The target is a DUF739 domain-containing protein. Its binding site spans helices and neighbouring loops, mixing hydrophobic side chains with charged ones and exposed backbone.

Target sequence: MYQYFHKLRVRFAELEMKQGEVAKRANMAESTLTARMTGRLPWNGDEIARVAKVVDIPTDQIGTFFFEDAPKEYKKKGA

Starting design, a 94-residue minibinder: DDDDDDDDLVFYFQYMFDNAVDMYRRFRRRAEDRDDEEADDLFDEFADALARLKRLIREFEDDDDDDEEEEKKIYRALSKAFSILMKLMERLDS

Structure prediction before any mutation:
């Protein structure tokens, strides 16, 4: 699904990296990365830092890749 | 119940703020034995960014007239805070 984080998905494609390879290099389970990319659960700060390093996102573009395309609603179950 | 949308955004902003604070504390502990003036400057910048972010989130939560401009300010403050975190991470990993 290409609903959230489209700039980040484009970045993965530019580097010819599938999500599984990104997850491996970011020391994340692929299922965890999928939950972030589909907008089901929010990124934590460590995950942002690790993925940004893996795909060479400059420090001044973190908001562009991780916040501009993010879901605007992250609600915990039962809230 | 027309206040649910604001609660969702406040939850997200607070979640990201708490993450940034946790990372600050962990990075501060990693740097504790380093004599690194530039890292110290970055930690000071980060603390200022966190204080601003906290104020903006509180104002957003307290303000019934939330608008797109307040959201944009918070997203910019988040972006700045995480930009500084990335600089710290790169420096501490070197």
């Amino acid at each position: 699904m290409y609903q959230y984080f489209h700039k980040l998905r484009v970045r993965f494609a530019e580097l010819e990296m599938k999500q599984g390879e990104v997850a491996k290099r970011a020391n994340m389970a692929e299922s965890t990365l999928t939950a972030r990319m589909t907008g089901r659960l929010p990124w934590n700060g460590d995950e942002i830092a690790r993925v940004a390093k893996v795909v060479d996102i400059p420090t001044d573009q973190i908001g562009t890749f991780f916040f501009e395309d993010a879901p605007k609603e992250y609600k915990k179950k039962g809230a | 119940d027309d206040d649910d949308d604001d609660d969702d955004l406040v939850f997200y902003f607070q979640y990201m703020f708490d993450n940034a604070v946790d990372m600050y504390r962990r990075f501060r502990r990693r740097a504790e034995d380093r004599d690194d003036e530039e890292a110290d400057d970055l930690f000071d910048e980060f603390a200022d960014a966190l204080a601003r972010l906290k104020r903006l989130i509180r104002e957003f939560e307290d303000d019934d007239d939330d608008d797109e401009e307040e959201e944009k300010k918070i997203y910019r403050a988040l972006s700045k805070a995480f930009s500084i975190l990335m600089k710290l991470m790169e420096r501490l990993d070197s």

The binder's first and third helices lie against this site, around target Gly45 and Phe67. All structures and binding outcomes here are computed predictions rather than laboratory measurements. Each trial edits the template, meaning the best design so far.

Q: Do Tyr12Val and Ser83Gly together help or hurt?

A: They hurt predicted binding greatly. In the template, binder Tyr12 rests against target Pro42 and Tyr74, while binder Ser83 hydrogen-bonds to the backbone of target Thr59. The edits remove an aromatic ring from one helix and a bonding hydroxyl from the other, and no reliable complex emerges. Either loss could be responsible, and neither edit is kept.

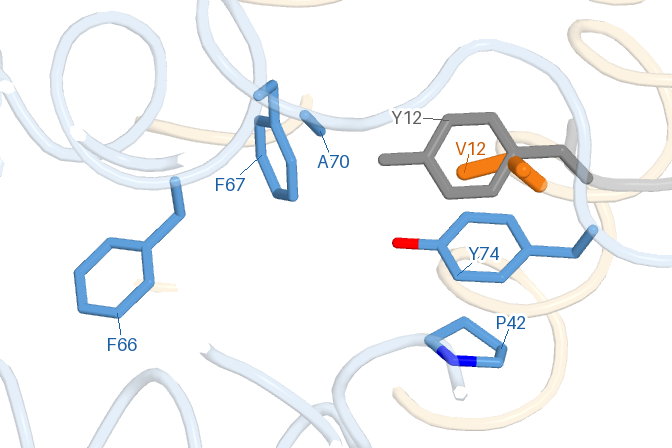
Tyr12Val, with the old side chain gray, the new one orange, and target residues including Pro42 and Tyr74 blue. Only one of the repeated predictions is pictured each time, with dashes for its possible hydrogen bonds; the description keeps to bonds found in a majority of the models.

Q: Does the Leu9Gln, Met23Tyr variant weaken or strengthen association with the target?

A: It does neither appreciably in the prediction, so the template stays. Binder Gln9 only grazes target Lys72, where leucine made firm contact. Binder Tyr23 covers target Gly45 and Asp46 as methionine did, adding a hydrogen bond to the Asp46 backbone. Both positions may be tolerant, or a gain may offset a loss.

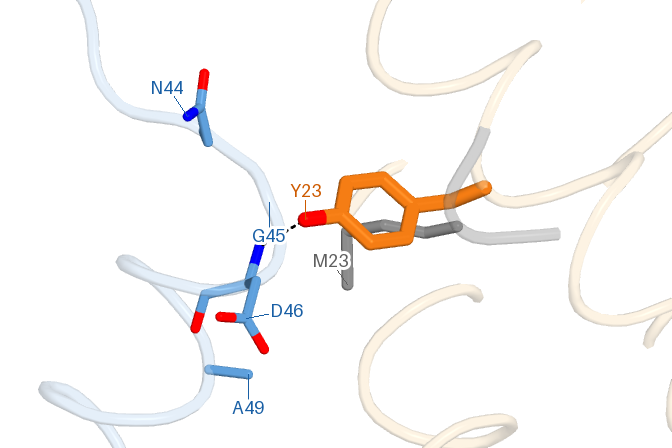
Met23Tyr beside target Gly45 and Asp46.

Q: How does Asn19Tyr affect the binder's recognition of the target?

A: Predicted recognition suffers badly. Binder Asn19 lies against target Asn44 and hydrogen-bonds to the backbone of target Gly45. With tyrosine, the binder cannot be placed convincingly, perhaps because a large ring cannot reproduce the compact amide's fit against this loop.

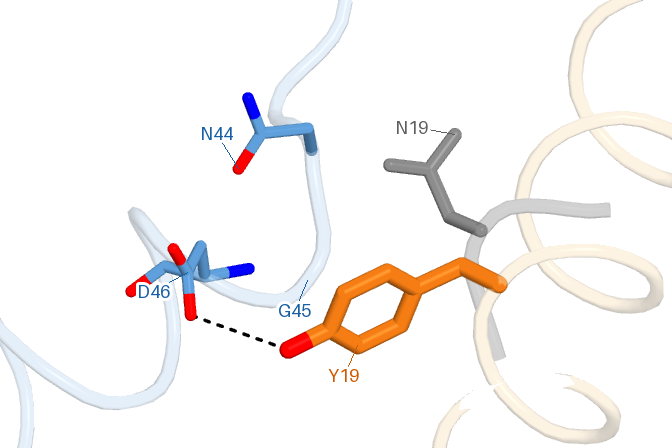
Asn19Tyr beside target Asn44, Gly45 and Asp46.

Q: Is Leu9Ile with Tyr12Val harmful or helpful?

A: Very harmful, the prediction suggests, with no dependable bound arrangement. In the template, binder Leu9 meets target Lys72, and binder Tyr12 meets target Pro42 and Tyr74. Both replacements branch close to the backbone, which helices generally disfavor, and valine lacks tyrosine's reach.

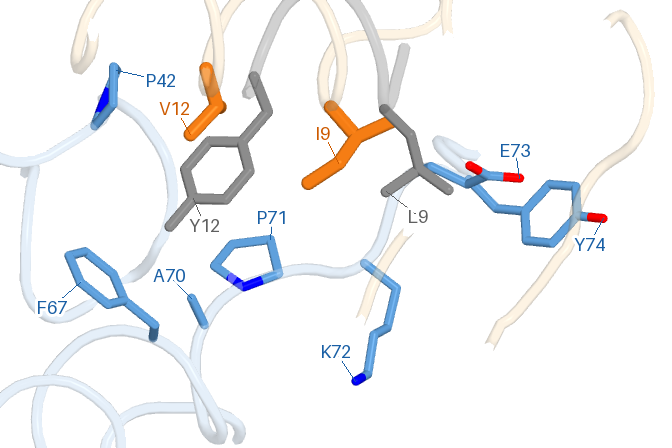
Leu9Ile and Tyr12Val near target Pro42, Lys72 and Tyr74.

Q: Would swapping the template for the Phe11Leu, Phe82Met variant improve our hit?

A: No, it is a predicted setback. Binder Phe11 contacts target Tyr74 and Lys76, and binder Phe82 contacts target Gly45 and Phe67. The replacements stay hydrophobic but lose the flat rings, and the binder's placement becomes uncertain. We cannot tell which ring matters more.

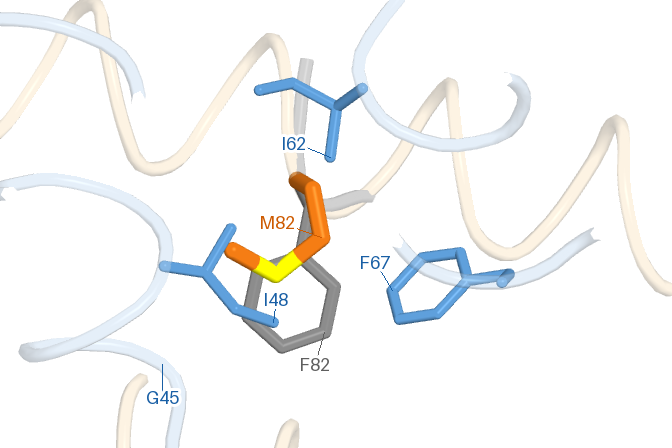
Phe82Met near target Gly45, Ile48, Ile62 and Phe67.

Q: How would you describe the impact of Phe82Leu on binding?

A: Negative, as computed. Binder Leu82 still meets target Gly45 and Phe67, and also reaches target Ile48 and Ile62. However, binder Ser83 loses its hydrogen bond, and binder Tyr15 leaves target Trp43. Touching more neighbours need not mean fitting better, and the ring may seat this helix more favorably.

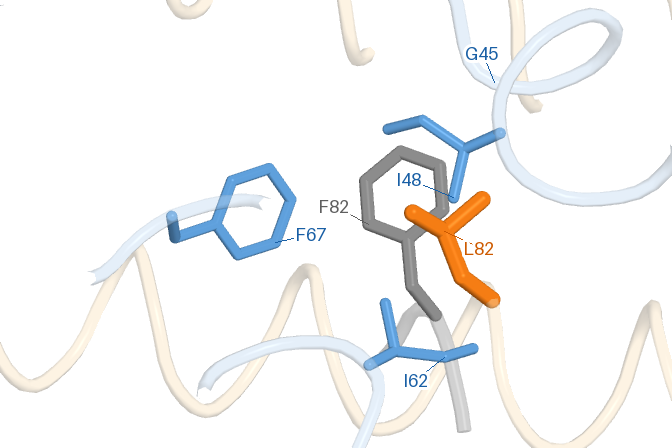
Phe82Leu among target Gly45, Ile48, Ile62 and Phe67.

Q: Does Tyr12Trp help or hurt?

A: It hurts modelled binding severely, leaving no trustworthy complex. Binder position 12 stays aromatic, so aromatic character alone is insufficient. The space beside target Pro42 and Tyr74 seems to suit tyrosine's particular shape, its hydroxyl, or both.

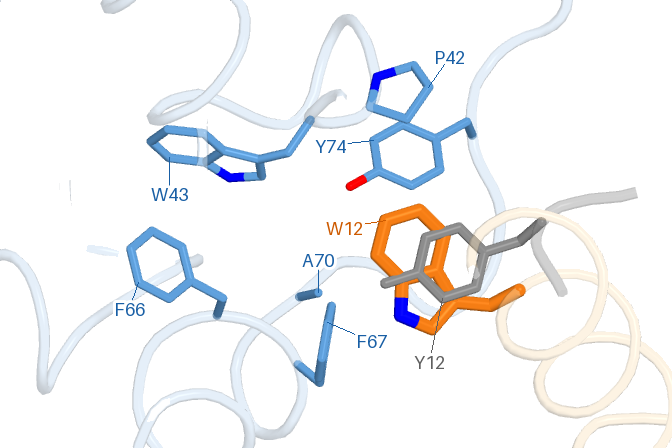
Tyr12Trp near target Pro42, Trp43 and Tyr74.

Q: Does combining Tyr12Val with Met23Tyr weaken or strengthen the association?

A: It is predicted to weaken it sharply, and the binder finds no clear seat. Tyrosine at binder position 23, facing target Gly45 and Asp46, appeared earlier in a neutral pair. Suspicion therefore falls on removing the binder's Tyr12 ring.

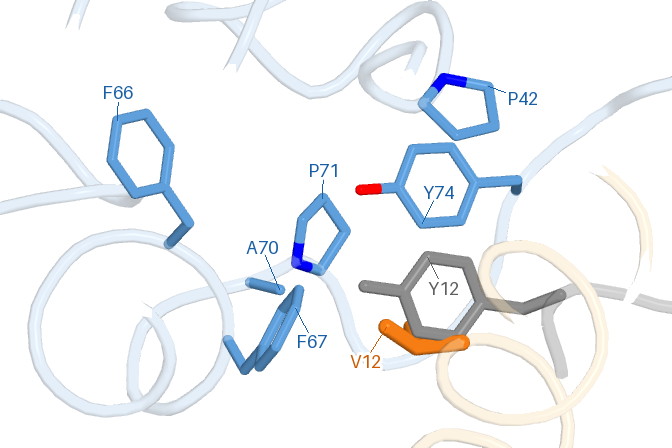
Tyr12Val near target Pro42, Phe67 and Tyr74.

Q: What do Arg26Gln and Ser83Asp do to recognition?

A: Computed recognition suffers heavily, with no credible placement. Glutamine cannot keep binder Arg26's salt bridge to target Asp46. Aspartate replaces binder Ser83's hydroxyl with a negative charge beside the backbone of target Thr59. Either change could be costly.

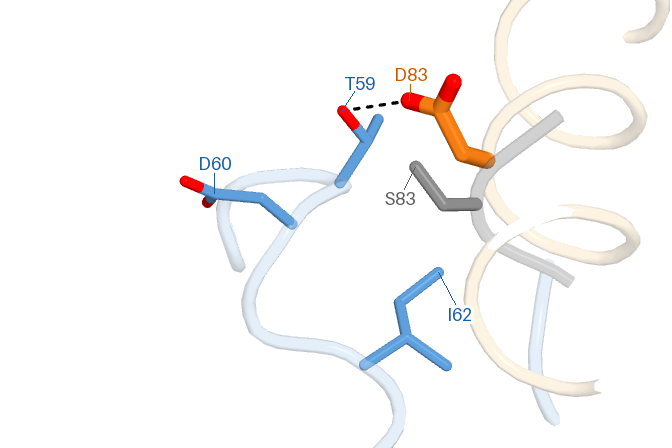
Ser83Asp beside target Thr59, Asp60 and Ile62.

Q: Is Asp5Leu with Asn19Ser harmful or helpful?

A: Strongly harmful in the prediction, and the complex is unresolved. Removing binder Asp5 should ease repulsion from target Glu73, but serine at binder position 19 may be too short to reach the backbone of target Gly45. The pairing leaves that explanation unproven.

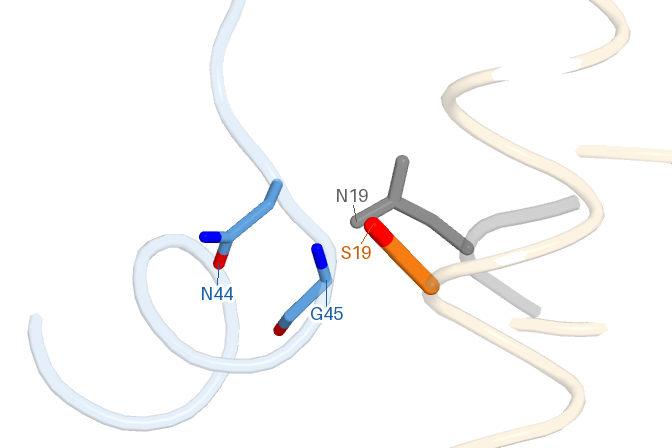
Asn19Ser beside target Asn44 and Gly45.

Q: Would swapping the template for the Met16His variant improve our hit?

A: Yes, it is a predicted improvement, and it becomes the template. Binder His16 keeps methionine's contact with target Phe67, and its ring may suit that aromatic neighbour. Elsewhere, binder Ser79 gains a hydrogen bond to the backbone of target Gly63, and binder Asp5 no longer sits near target Glu73. Binder Arg26 loses its salt bridge, which suggests that bridge is dispensable.

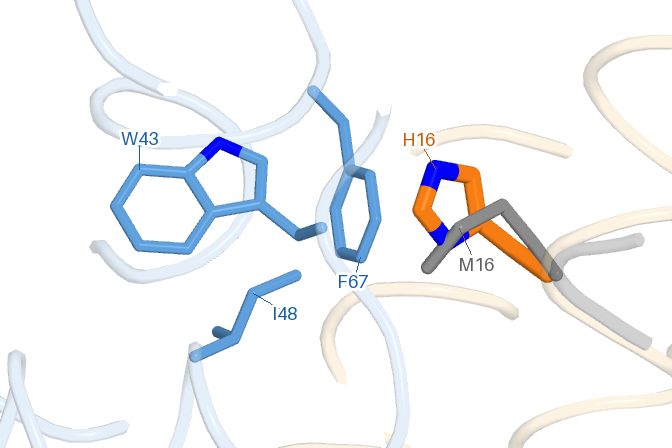
Met16His near target Trp43, Ile48 and Phe67.

Q: How would you describe the impact of Asn19Arg with Leu85Asp?

A: Very negative, as modelled, with no settled binding position. Long, charged arginine replaces the binder amide bonded to target Gly45. Aspartate replaces binder Leu85, which rests on target Asp46 and Ala49, so it could both lose hydrophobic contact and repel a like charge.

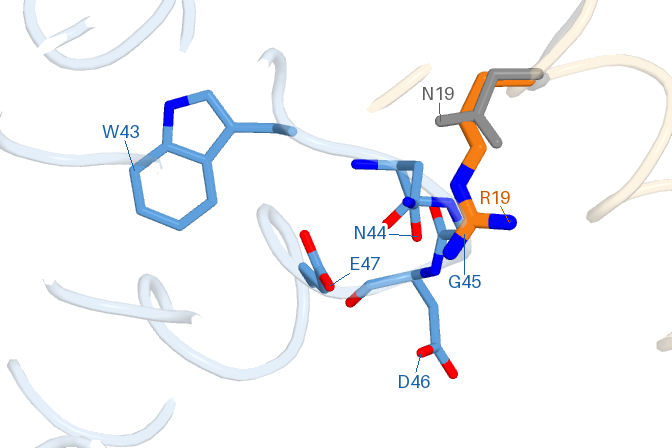
Asn19Arg, laid onto the template's pose, near target Asn44, Gly45 and Asp46.

Q: Do Tyr12Glu and Met89Leu help or hurt?

A: They hurt predicted binding greatly, and no reliable complex remains. In this template, binder Tyr12 touches target Phe67, Lys72 and Tyr74 and hydrogen-bonds to the Phe67 backbone, a role glutamate is unlikely to fill. Binder Met89 spans target Ala49, Arg50 and Lys53, so shortening it may also contribute.

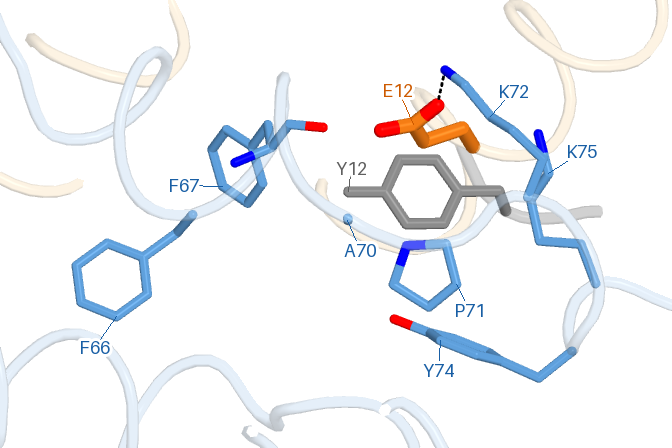
Tyr12Glu near target Phe67, Lys72 and Tyr74.

Q: Does the Ser79Gly, Met86Leu variant weaken or strengthen the association?

A: It strengthens the predicted association greatly, and both edits join His16 in the template. Binder Gly79 gives up serine's hydrogen bond to target Gly63 and only brushes the surface. Binder Leu86 keeps contact with target Lys53 but leaves target Ala52. The gains appear on the first helix, where binder Asp8, Tyr12 and His16 reach target Lys76, Lys75 and Trp43, respectively. Shorter side chains may let the binder settle better, though neither edit can be credited alone.

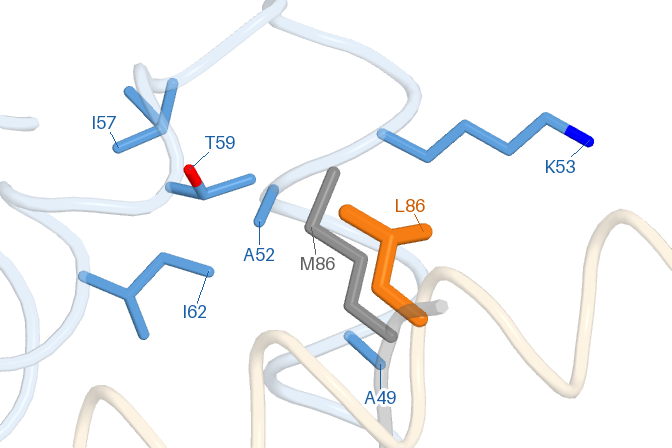
Met86Leu near target Ala49, Ala52 and Lys53.

Q: How does Tyr75Arg affect recognition?

A: Predicted recognition suffers. Binder Tyr75 lies against target Phe67, Glu68 and Lys75, hydrogen-bonding to the lysine. Arginine keeps the first two neighbours and bonds to the Phe67 backbone, but loses the lysine, plausibly through charge repulsion. The binder shifts, and its Tyr15 loses a hydrogen bond to the backbone of target Trp43.

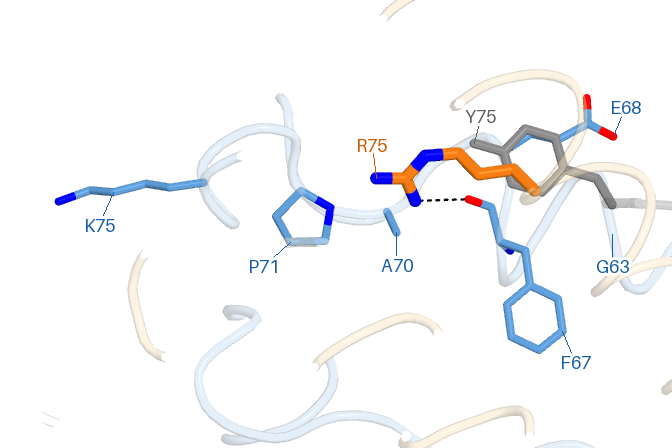
Tyr75Arg near target Phe67, Glu68 and Lys75.

Q: Is Tyr12Gly harmful or helpful?

A: Very harmful, by the computed result. The binder loses the ring that lay against target Tyr74 and Lys75, and shifts so that its Tyr15 loses a hydrogen bond, and its His16 a contact, with target Trp43. A new backbone hydrogen bond between binder Gly12 and target Lys72 apparently cannot compensate.

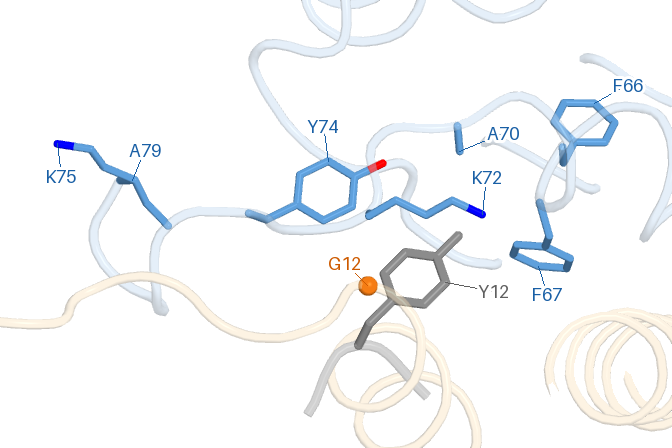
Tyr12Gly near target Lys72, Tyr74 and Lys75.

Q: Would swapping the template for the Glu90Tyr variant improve our hit?

A: No, it is a large predicted setback. Both side chains touch target Lys53, but only glutamate complements its charge. Binder Tyr75 also loses its hydrogen bond to target Lys75. These modest contact changes do not fully explain so large a drop.

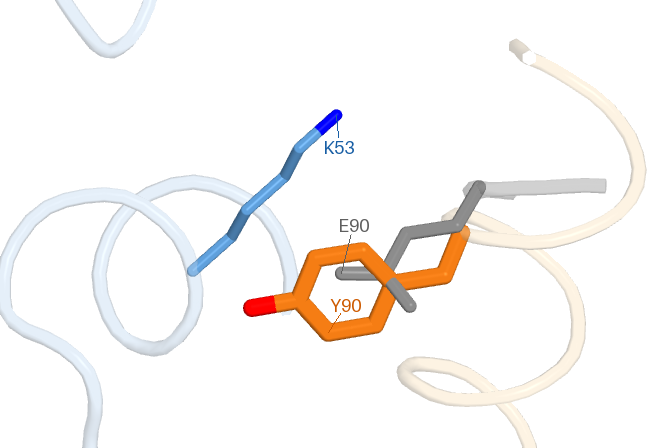
Glu90Tyr beside target Lys53.

Q: How would you describe the impact of Asn19Asp on binding?

A: Strongly negative, in the prediction. Binder Asn19 only skims the target loop in this template, whereas aspartate contacts target Asn44 and bonds to the backbone of target Gly45. Yet the binder shifts, and its Tyr12 and Tyr75 both lose target Lys75. Since the two side chains are similar in size, charge or altered hydrogen bonding is the likelier cause.

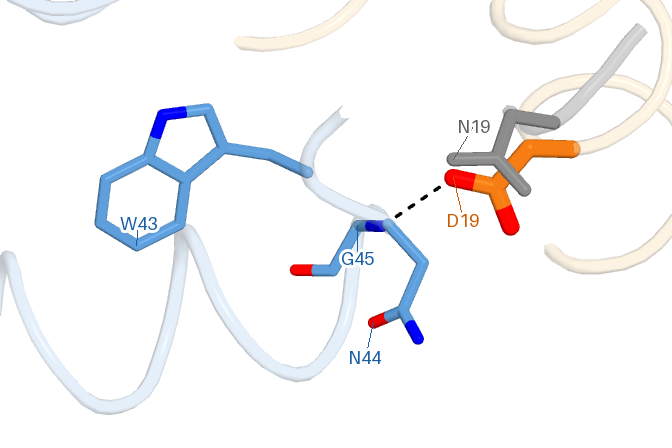
Asn19Asp beside target Trp43, Asn44 and Gly45.

The best design overall carries Met16His, Ser79Gly and Met86Leu. It is predicted to bind far better than the starting design, with a confidently modelled interface.

Final sequence: DDDDDDDDLVFYFQYHFDNAVDMYRRFRRRAEDRDDEEADDLFDEFADALARLKRLIREFEDDDDDDEEEEKKIYRALGKAFSILLKLMERLDS

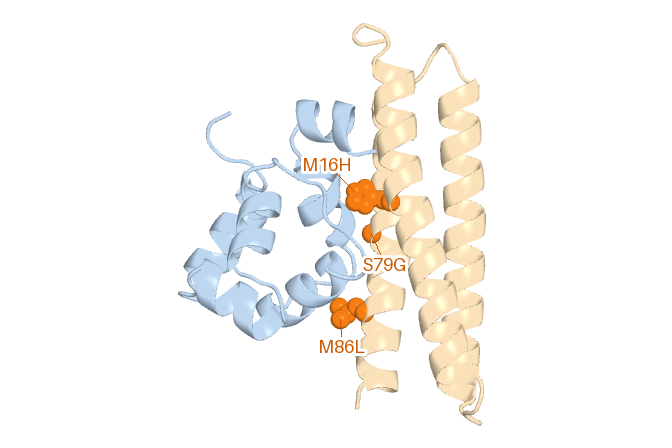
The final complex, with the target pale blue, the binder pale orange, and side chains that differ from the start as orange spheres.

The predictions favor a binder that surrounds target Phe67 with rings and hydrophobic side chains, here His16, Tyr75, Leu78 and Phe82. They favor tyrosine at binder position 12, against target Tyr74 and Lys75, over every smaller, larger or charged replacement tried. Binder Tyr15 bonds to the backbone of target Trp43, though no trial tests it. Binder position 19 appears to need neutral asparagine despite its light contact. Along the third helix, the preference is for Gly79 and Leu86 as a pair, with Glu90 beside target Lys53, while binder Leu85 and Met89 cover target Ala49.

The same predictions argue against replacing binder Tyr12 or Asn19, removing the ring at position 82, placing arginine at 75, or trading the acid at 90 for tyrosine. They also discourage gaining a local hydrogen bond at the cost of shifting the rest of the interface.